# Reading a Minibinder Interface, Swap by Swap

The target is a B30.2/SPRY domain-containing protein from Oscillibacter.

Target sequence: MGECILAGHPQGGKIGDGTYTGDGQATRTISLGVTPKWVLVFDTKGRTAQYIYTSSGYRPNAYYGGLAITGSPSTAVSIVDGGFAVAYVDDTYGDDICTNYSGQAYNYIYGT

Starting binder: GIRTKKVGNRIVYQVETKKGSVFAPVYEDDDYDDDDYRYALVVVAKKNTDEVEAFTVKLSELEKFLKKVEKEN

Co-folded model of the target and the binder:
């Protein structure tokens, strides 16, 4: 496998980004070819969560993204070897997890 | 300085600081809801460590928050 030897290496990690379309599976891995230290997922509106207004104020009730950090998954996103995992859960009594909703586009940024 | 980066069909604010990089998706409100009731998740990826910090910031205060983070570095 050929690679030029680079004099002087950049310091710090690399930042990557991409997109995917949800396929509706309950859980799914998005492959990056590298294990990220963190990943931030958000939908086409830039949302990580959908908020609803209640008599007690705003609270999230559906998750369209989130920040996962090594060892610290979010509600809807977790780090796995070679990428990150996303989910679709329609919970009648709990919050919906919508990072893999069928047909929905998602954006992500990650660092290594 | 504060930059923008296109990711898919969205823009992400990116702020490079001496302590690390800050990322925040840009929300564009094109529906009936008031932006002041929505929140952005802001990620601070610290340089030279594996540490990442996250902040939930009201959308109406996002640019002010990003400018404060840039200034404090």
């Amino acid at each position: 496998m050929g690679e030029c030897i680079l004099a002087g290496h950049p310091q710090g990690g690399k930042i990557g980004d991409g997109t995917y379309t949800g396929d509706g599976q309950a859980t799914r891995t998005i492959s990056l070819g590298v294990t990220p230290k963190w990943v931030l997922v958000f939908d086409t509106k830039g949302r990580t969560a959908q908020y609803i207004y209640t008599s007690s104020g705003y609270r999230p009730n559906a998750y369209y993204g989130g920040l996962a950090i090594t060892g610290s998954p979010s509600t809807a996103v977790s780090i796995v070897d070679g990428g990150f995992a996303v989910a679709y859960v329609d919970d009648t009594y709990g919050d919906d997890i919508c990072t893999n909703y069928s047909g929905q586009a998602y954006n992500y940024i990650y660092g290594t | 300085g504060i930059r923008t980066k296109k990711v898919g069909n969205r823009i992400v604010y990116q702020v490079e600081t001496k302590k690390g990089s800050v990322f925040a998706p840009v929300y564009e409100d094109d529906d009936y809801d008031d932006d002041d009731y929505r929140y952005a998740l802001v990620v601070v990826a610290k340089k030279n460590t594996d540490e990442v910090e996250a902040f939930t910031v009201k959308l109406s205060e996002l640019e002010k928050f990003l400018k404060k983070v840039e200034k404090e570095n």

Every structure and binding effect described here is computed rather than measured.

## 1. P25A and Y27W

Binder Pro25 rests against target Leu40, Phe42 and Gly46, while binder Tyr27 meets target Arg47 and hydrogen-bonds to Gly46's backbone. Would ordering these swaps give me a better binder?

Prediction: No, an equivalent one, so the parent sequence, our best so far, stays. The binder docks differently, with Ala25 grazing Leu40 and Trp27 against Gly46 and Arg47, minus the hydrogen bond.

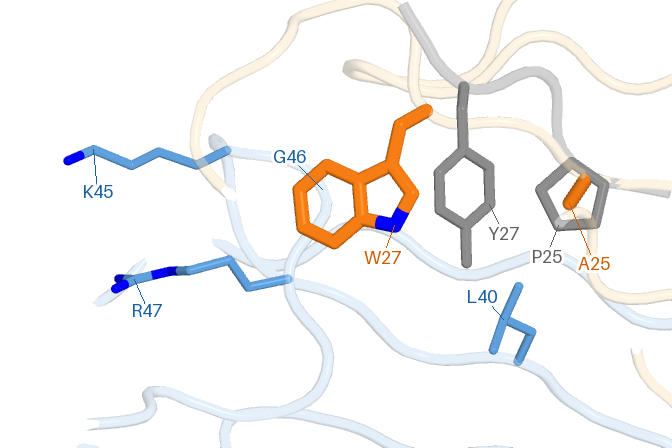
P25A and Y27W, old side chains gray and new ones orange, with target Leu40, Lys45, Gly46 and Arg47 in blue. In every panel, a dashed line is a polar contact in that particular model; only those that persist from model to model count as bonds in the text.

## 2. E28Q and Y39I

Binder Glu28 skims target Lys45, and binder Tyr39 leans on target Tyr51. True or false: these swaps strengthen binding.

Prediction: False; binding is essentially unchanged. The binder shifts and neither new residue keeps a steady contact, suggesting that the old contacts are dispensable.

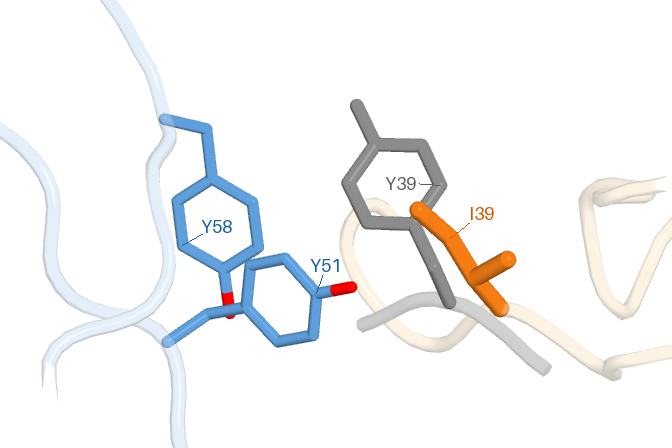
Y39I near target Tyr51 and Tyr58.

## 3. V7Y and Y39I

Val7, on the binder's first strand, touches target Asp17, Phe42 and Ile109; binder Tyr39 meets target Tyr51. What happens to binding?

Prediction: Decline. The variant cannot be placed reliably. Since variant 2 tolerates Y39I, the bulky Tyr7 is the likelier cause.

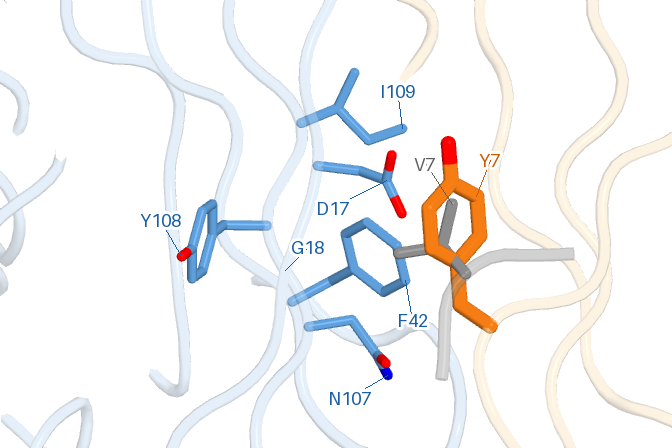
V7Y near target Asp17, Phe42 and Ile109.

## 4. L41I

Leu41, on the binder's fourth strand, contacts target Leu40, Thr48, Gly66 and Leu67. Would ordering L41I get me a better binder?

Prediction: No, a comparable one. In a shifted pose, Ile41 retains only Thr48 and Leu67, so this position seems forgiving.

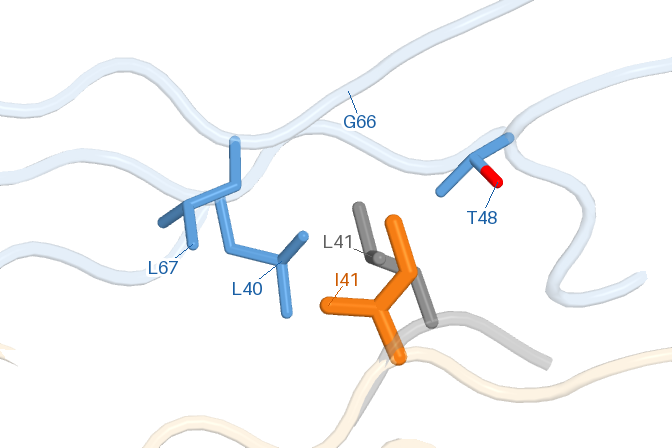
L41I among target Leu40, Thr48, Gly66 and Leu67.

## 5. R10V and P25F

Binder Arg10, on strand two, lies along target Phe42, Thr44 and Lys45, hydrogen-bonding to Thr44's backbone. Binder Pro25, on strand three, meets target Leu40, Phe42 and Gly46. True or false: this pair tightens binding.

Prediction: True, binding improves greatly, and this becomes the parent sequence. Val10 keeps Phe42, while Phe25 reaches target Trp38, Leu40 and Ile109. The binder shifts, its Gln14 and Thr49 gaining hydrogen bonds to target Gly13 and Lys37, respectively. Burying an aromatic ring against hydrophobic side chains plausibly helps, though neither swap is tested alone.

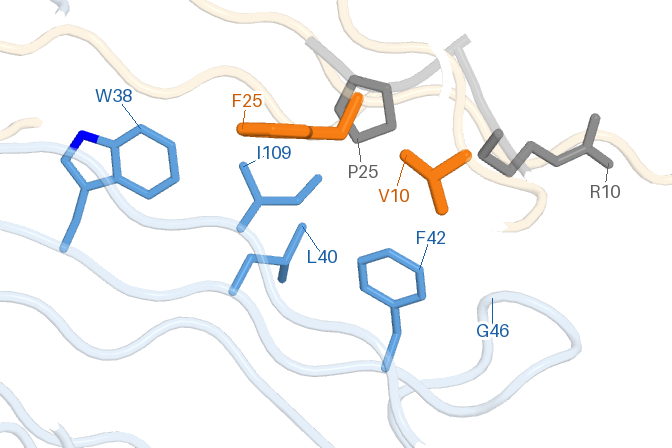
R10V and P25F with target Trp38, Leu40, Phe42 and Ile109.

## 6. N9G and F25L

The binder's loop residue Asn9 hydrogen-bonds to the target backbone at Lys45 and Gly46; its Phe25 covers target Trp38, Leu40 and Ile109. Which word describes the binding consequence?

Prediction: Decline. Gly9 loses those bonds, and Leu25 no longer reaches Ile109. A looser loop, thinner hydrophobic coverage or both could be responsible.

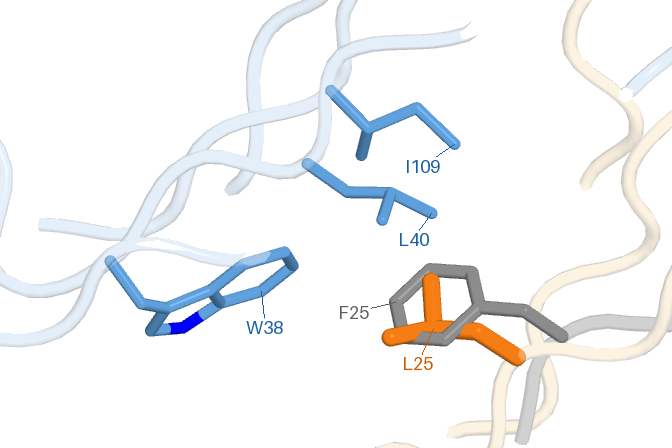
F25L beside target Trp38, Leu40 and Ile109.

## 7. A54S

Ala54, on the binder's fifth strand, just brushes target Leu67 and Ile69. Would ordering A54S improve on my current binder?

Prediction: No, it matches it. Serine makes the same faint contact, probably too peripheral for its hydroxyl to matter.

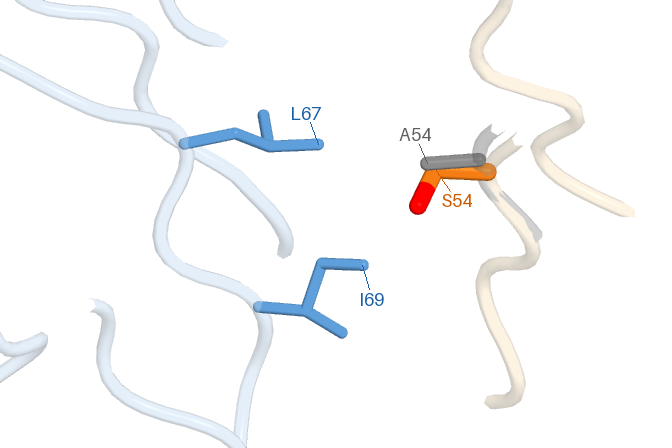
A54S near target Leu67 and Ile69.

## 8. V43N

Binder Val43, on strand four, nestles against target Trp38 and Leu67. True or false: V43N strengthens binding.

Prediction: False; binding gets far weaker. No dependable bound arrangement emerges. Asparagine's polar amide probably pays to shed water against this greasy surface without gaining hydrogen bonds in return.

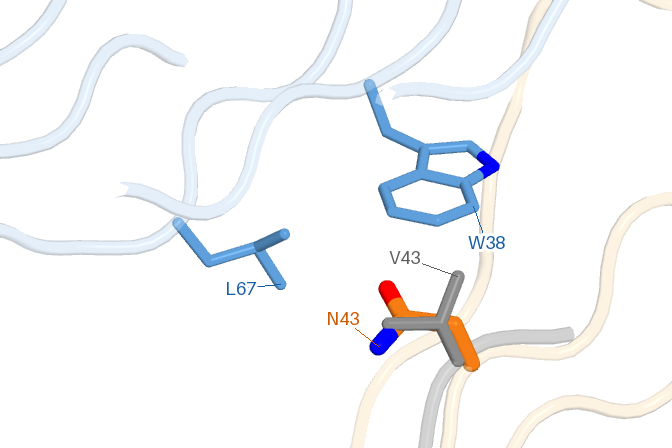
V43N overlaid on the parent's pose, with target Trp38 and Leu67.

## 9. V43I and V52P

Binder Val43 touches target Trp38 and Leu67; binder Val52, on strand five, touches target Trp38 and Ile69. What is the effect on binding?

Prediction: Decline. Ile43 keeps its partners, but Pro52 exchanges its own for target Lys37, which loses its hydrogen bond with binder Thr49. Proline suits strands poorly and is the likelier culprit, though the swaps are not separated.

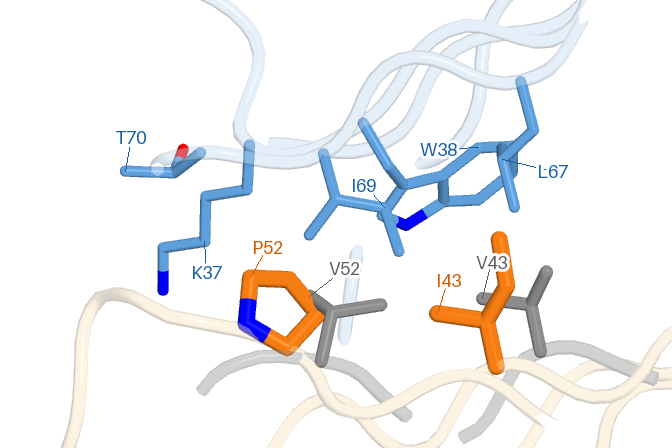
V43I and V52P with target Lys37, Trp38, Leu67 and Ile69.

## 10. V7G

Binder Val7 sits against target Asp17, Phe42 and Ile109. Would ordering V7G give me a better binder?

Prediction: No, a much worse one, with no trustworthy placement on the target. Glycine removes the hydrophobic side chain and may also destabilize the strand.

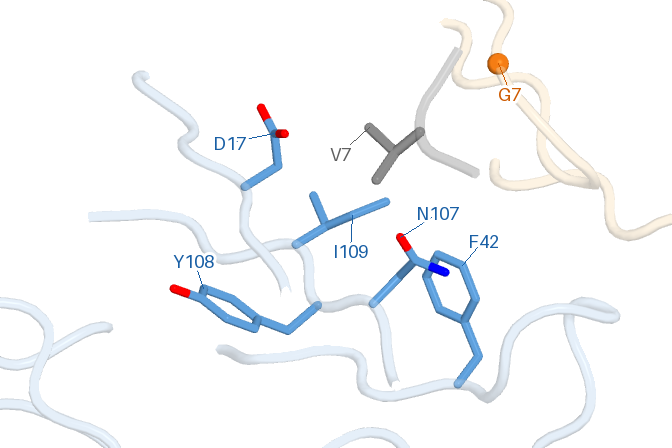
V7G overlaid on the parent's pose, with target Asp17, Phe42 and Ile109.

## 11. Y27T and L41I

The binder's loop residue Tyr27 touches target Gly46, and its Leu41 meets target Leu40 and Leu67. True or false: these swaps strengthen binding.

Prediction: True, binding improves, and both join the parent sequence. The new side chains make only glancing contact, but binder Val10 and Glu28 now reach Gly46, Glu28 through a backbone-to-backbone hydrogen bond. A smaller residue at 27 may let the loops approach more closely.

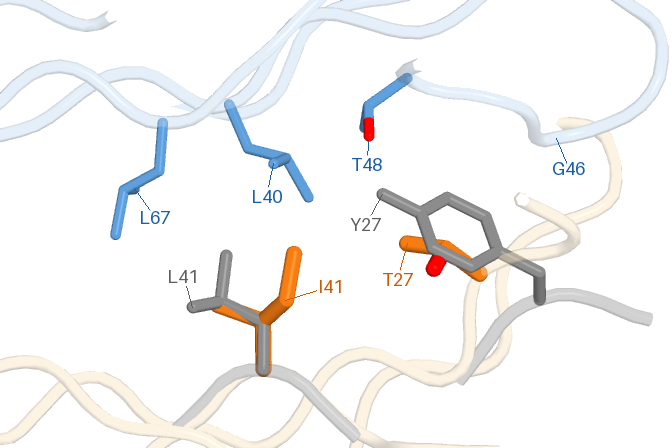
Y27T and L41I with target Leu40, Gly46, Thr48 and Leu67.

## 12. Y32F

Tyr32, in a binder loop, lies against target Tyr58. What is the effect of Y32F on binding?

Prediction: None. Phe32 preserves the contact, suggesting the hydroxyl is unnecessary, although binder Asp31 loses its backbone hydrogen bond to Tyr58.

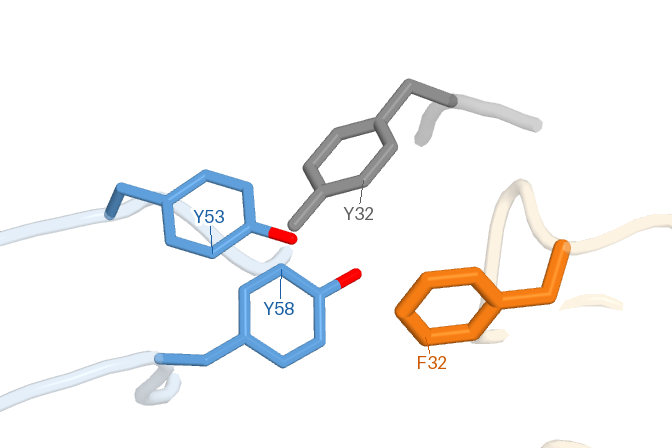
Y32F beside target Tyr53 and Tyr58.

## 13. E16D and D50Y

Binder Glu16 touches target Gln11 and Gly12 and hydrogen-bonds to Gly13's backbone; binder Asp50 forms a salt bridge with target Lys37. Would ordering this pair get me a better binder?

Prediction: No, an equivalent one. Both sets of interactions fade to light touches; perhaps competing water makes them worth little.

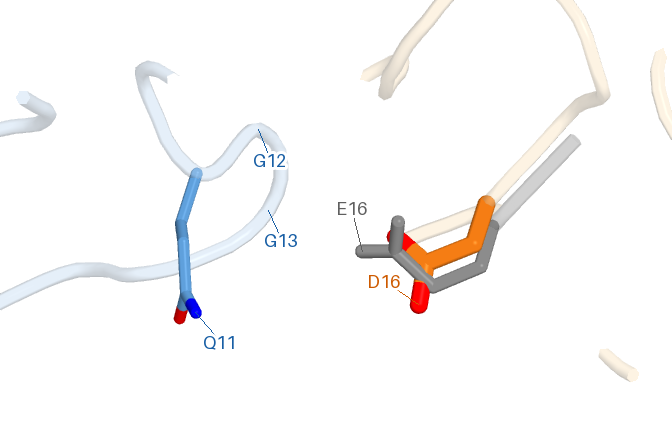
E16D near target Gln11, Gly12 and Gly13.

## 14. T27Y

Binder Thr27 only grazes target Gly46 and Thr48. True or false: restoring tyrosine strengthens binding.

Prediction: False; binding weakens. Tyr27 presses against target Gly46 and Arg47, but binder Val10 and Glu28 lose Gly46, backbone hydrogen bond included. This reversal isolates threonine's benefit in variant 11 and suggests the ring holds the loops apart.

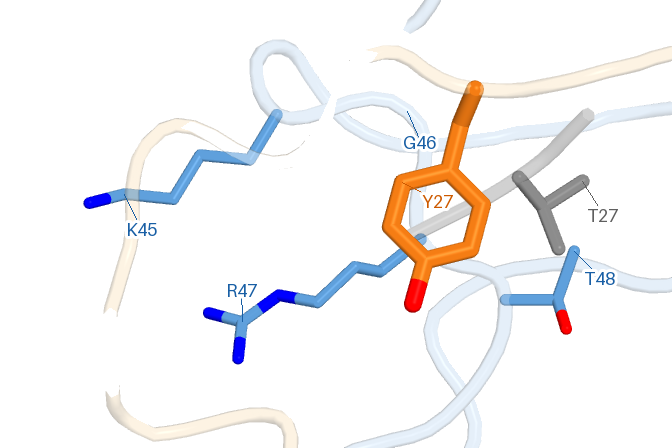
T27Y with target Gly46, Arg47 and Thr48.

## 15. R3F and E28S

Binder Arg3 skims target Gly12, while binder Glu28 pairs backbones with target Gly46. Which verdict captures the binding change?

Prediction: None. Phe3 finds target Pro10, and Ser28 keeps the pairing while adding a hydrogen bond to target Lys45's backbone. The contacts do not explain why nothing is gained.

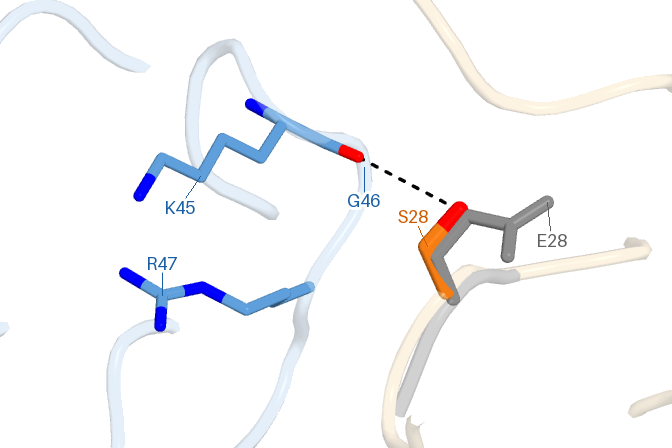
E28S beside target Lys45, Gly46 and Arg47.

## 16. E16H

Binder Glu16, on strand two, reaches target Gln11, Gly12 and Gly13. Would ordering E16H give me a stronger binder?

Prediction: No, a similar one. His16 has no lasting target contact, further evidence that this position contributes little.

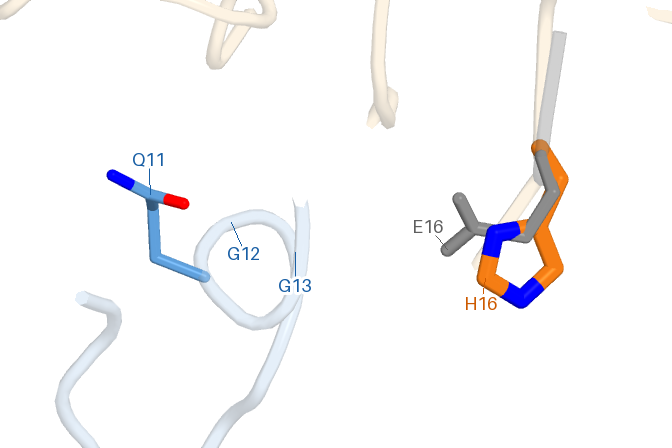
E16H near target Gln11, Gly12 and Gly13.

## 17. D31P

Asp31, in a binder loop, hydrogen-bonds through its backbone to target Tyr58. True or false: D31P strengthens binding.

Prediction: True, binding improves, and the swap enters the parent sequence. Pro31 settles against target Tyr51, while binder Asp29 gains contact with target Arg47 and a hydrogen bond to target Ala49's backbone. Proline sits well on aromatic rings and may stiffen the loop in a useful shape.

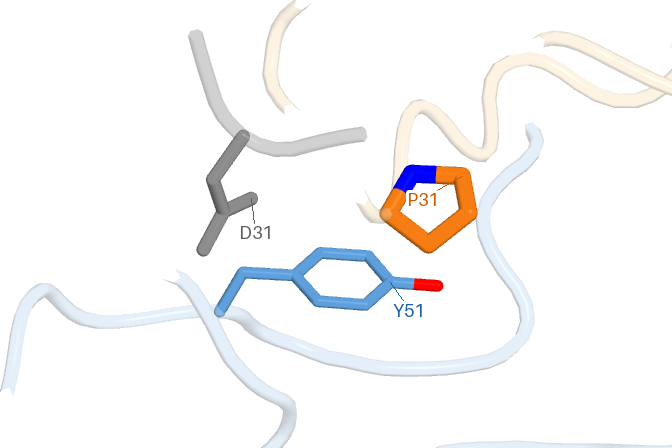
D31P beside target Tyr51.

## 18. V7L

Binder Val7 contacts target Asp17, Phe42 and Ile109. What effect does leucine have on binding?

Prediction: None. Leu7 keeps the same partners, so the site apparently accepts a slightly larger aliphatic side chain.

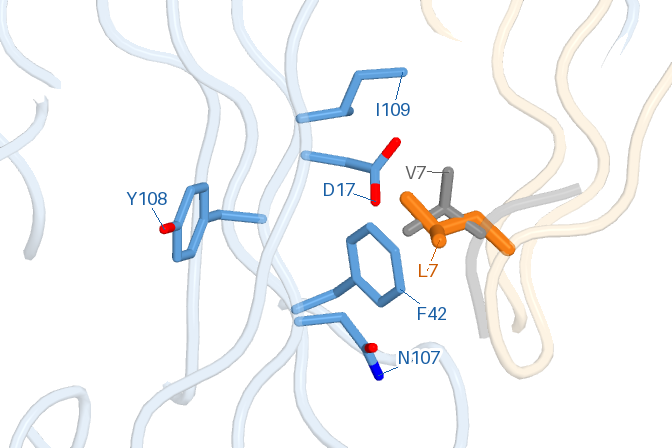
V7L with target Asp17, Phe42 and Ile109.

## 19. E16R and E28D

Binder Glu16 now only brushes target Gly12 and Gly13; binder Glu28 touches target Lys45 and pairs backbones with Gly46. Would ordering these swaps give me a better binder?

Prediction: No, an equivalent one. Arg16 makes no stable contact, and Asp28 loses Lys45 but retains the backbone pairing, which probably matters more than the side chain.

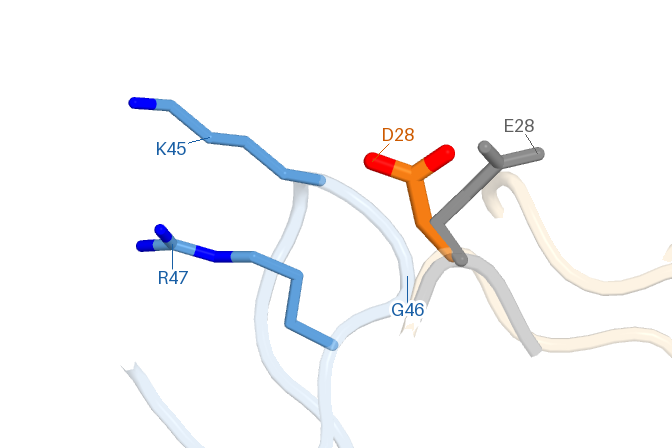
E28D beside target Lys45, Gly46 and Arg47.

## What this target wants

The best design comes from variant 17. It carries R10V, P25F, Y27T, D31P and L41I, has a confidently modelled interface, and is predicted to bind far better than the start.

Final binder: GIRTKKVGNVIVYQVETKKGSVFAFVTEDDPYDDDDYRYAIVVVAKKNTDEVEAFTVKLSELEKFLKKVEKEN

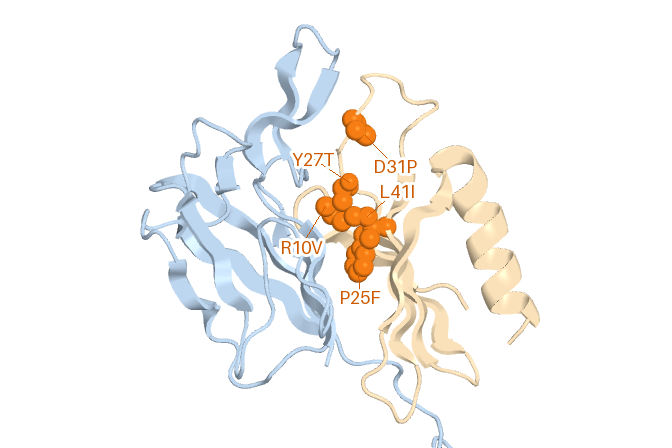
The final complex, target pale blue and binder pale orange, with changed side chains as orange spheres.

The predictions favor a hydrophobic binder sheet laid over the target's strands. Binder position 7 suits valine or leucine against target Phe42 and Ile109. Binder Val10 and Phe25, favored as a pair, cover target Phe42, Trp38, Leu40 and Ile109, while binder Val43 and Val52 extend the patch across target Trp38, Leu67 and Ile69.

In the binder's loop, they favor a small threonine at 27, a backbone at 28 free to pair with target Gly46, and proline at 31 against target Tyr51. The side chains tried at binder positions 3, 16, 28, 32, 50 and 54 make little predicted difference.

The predictions argue against glycine at binder position 7, asparagine at 43 and tyrosine at 27. Tyrosine at 7, proline at 52 and N9G with F25L also look unfavorable, though that evidence comes only from paired swaps.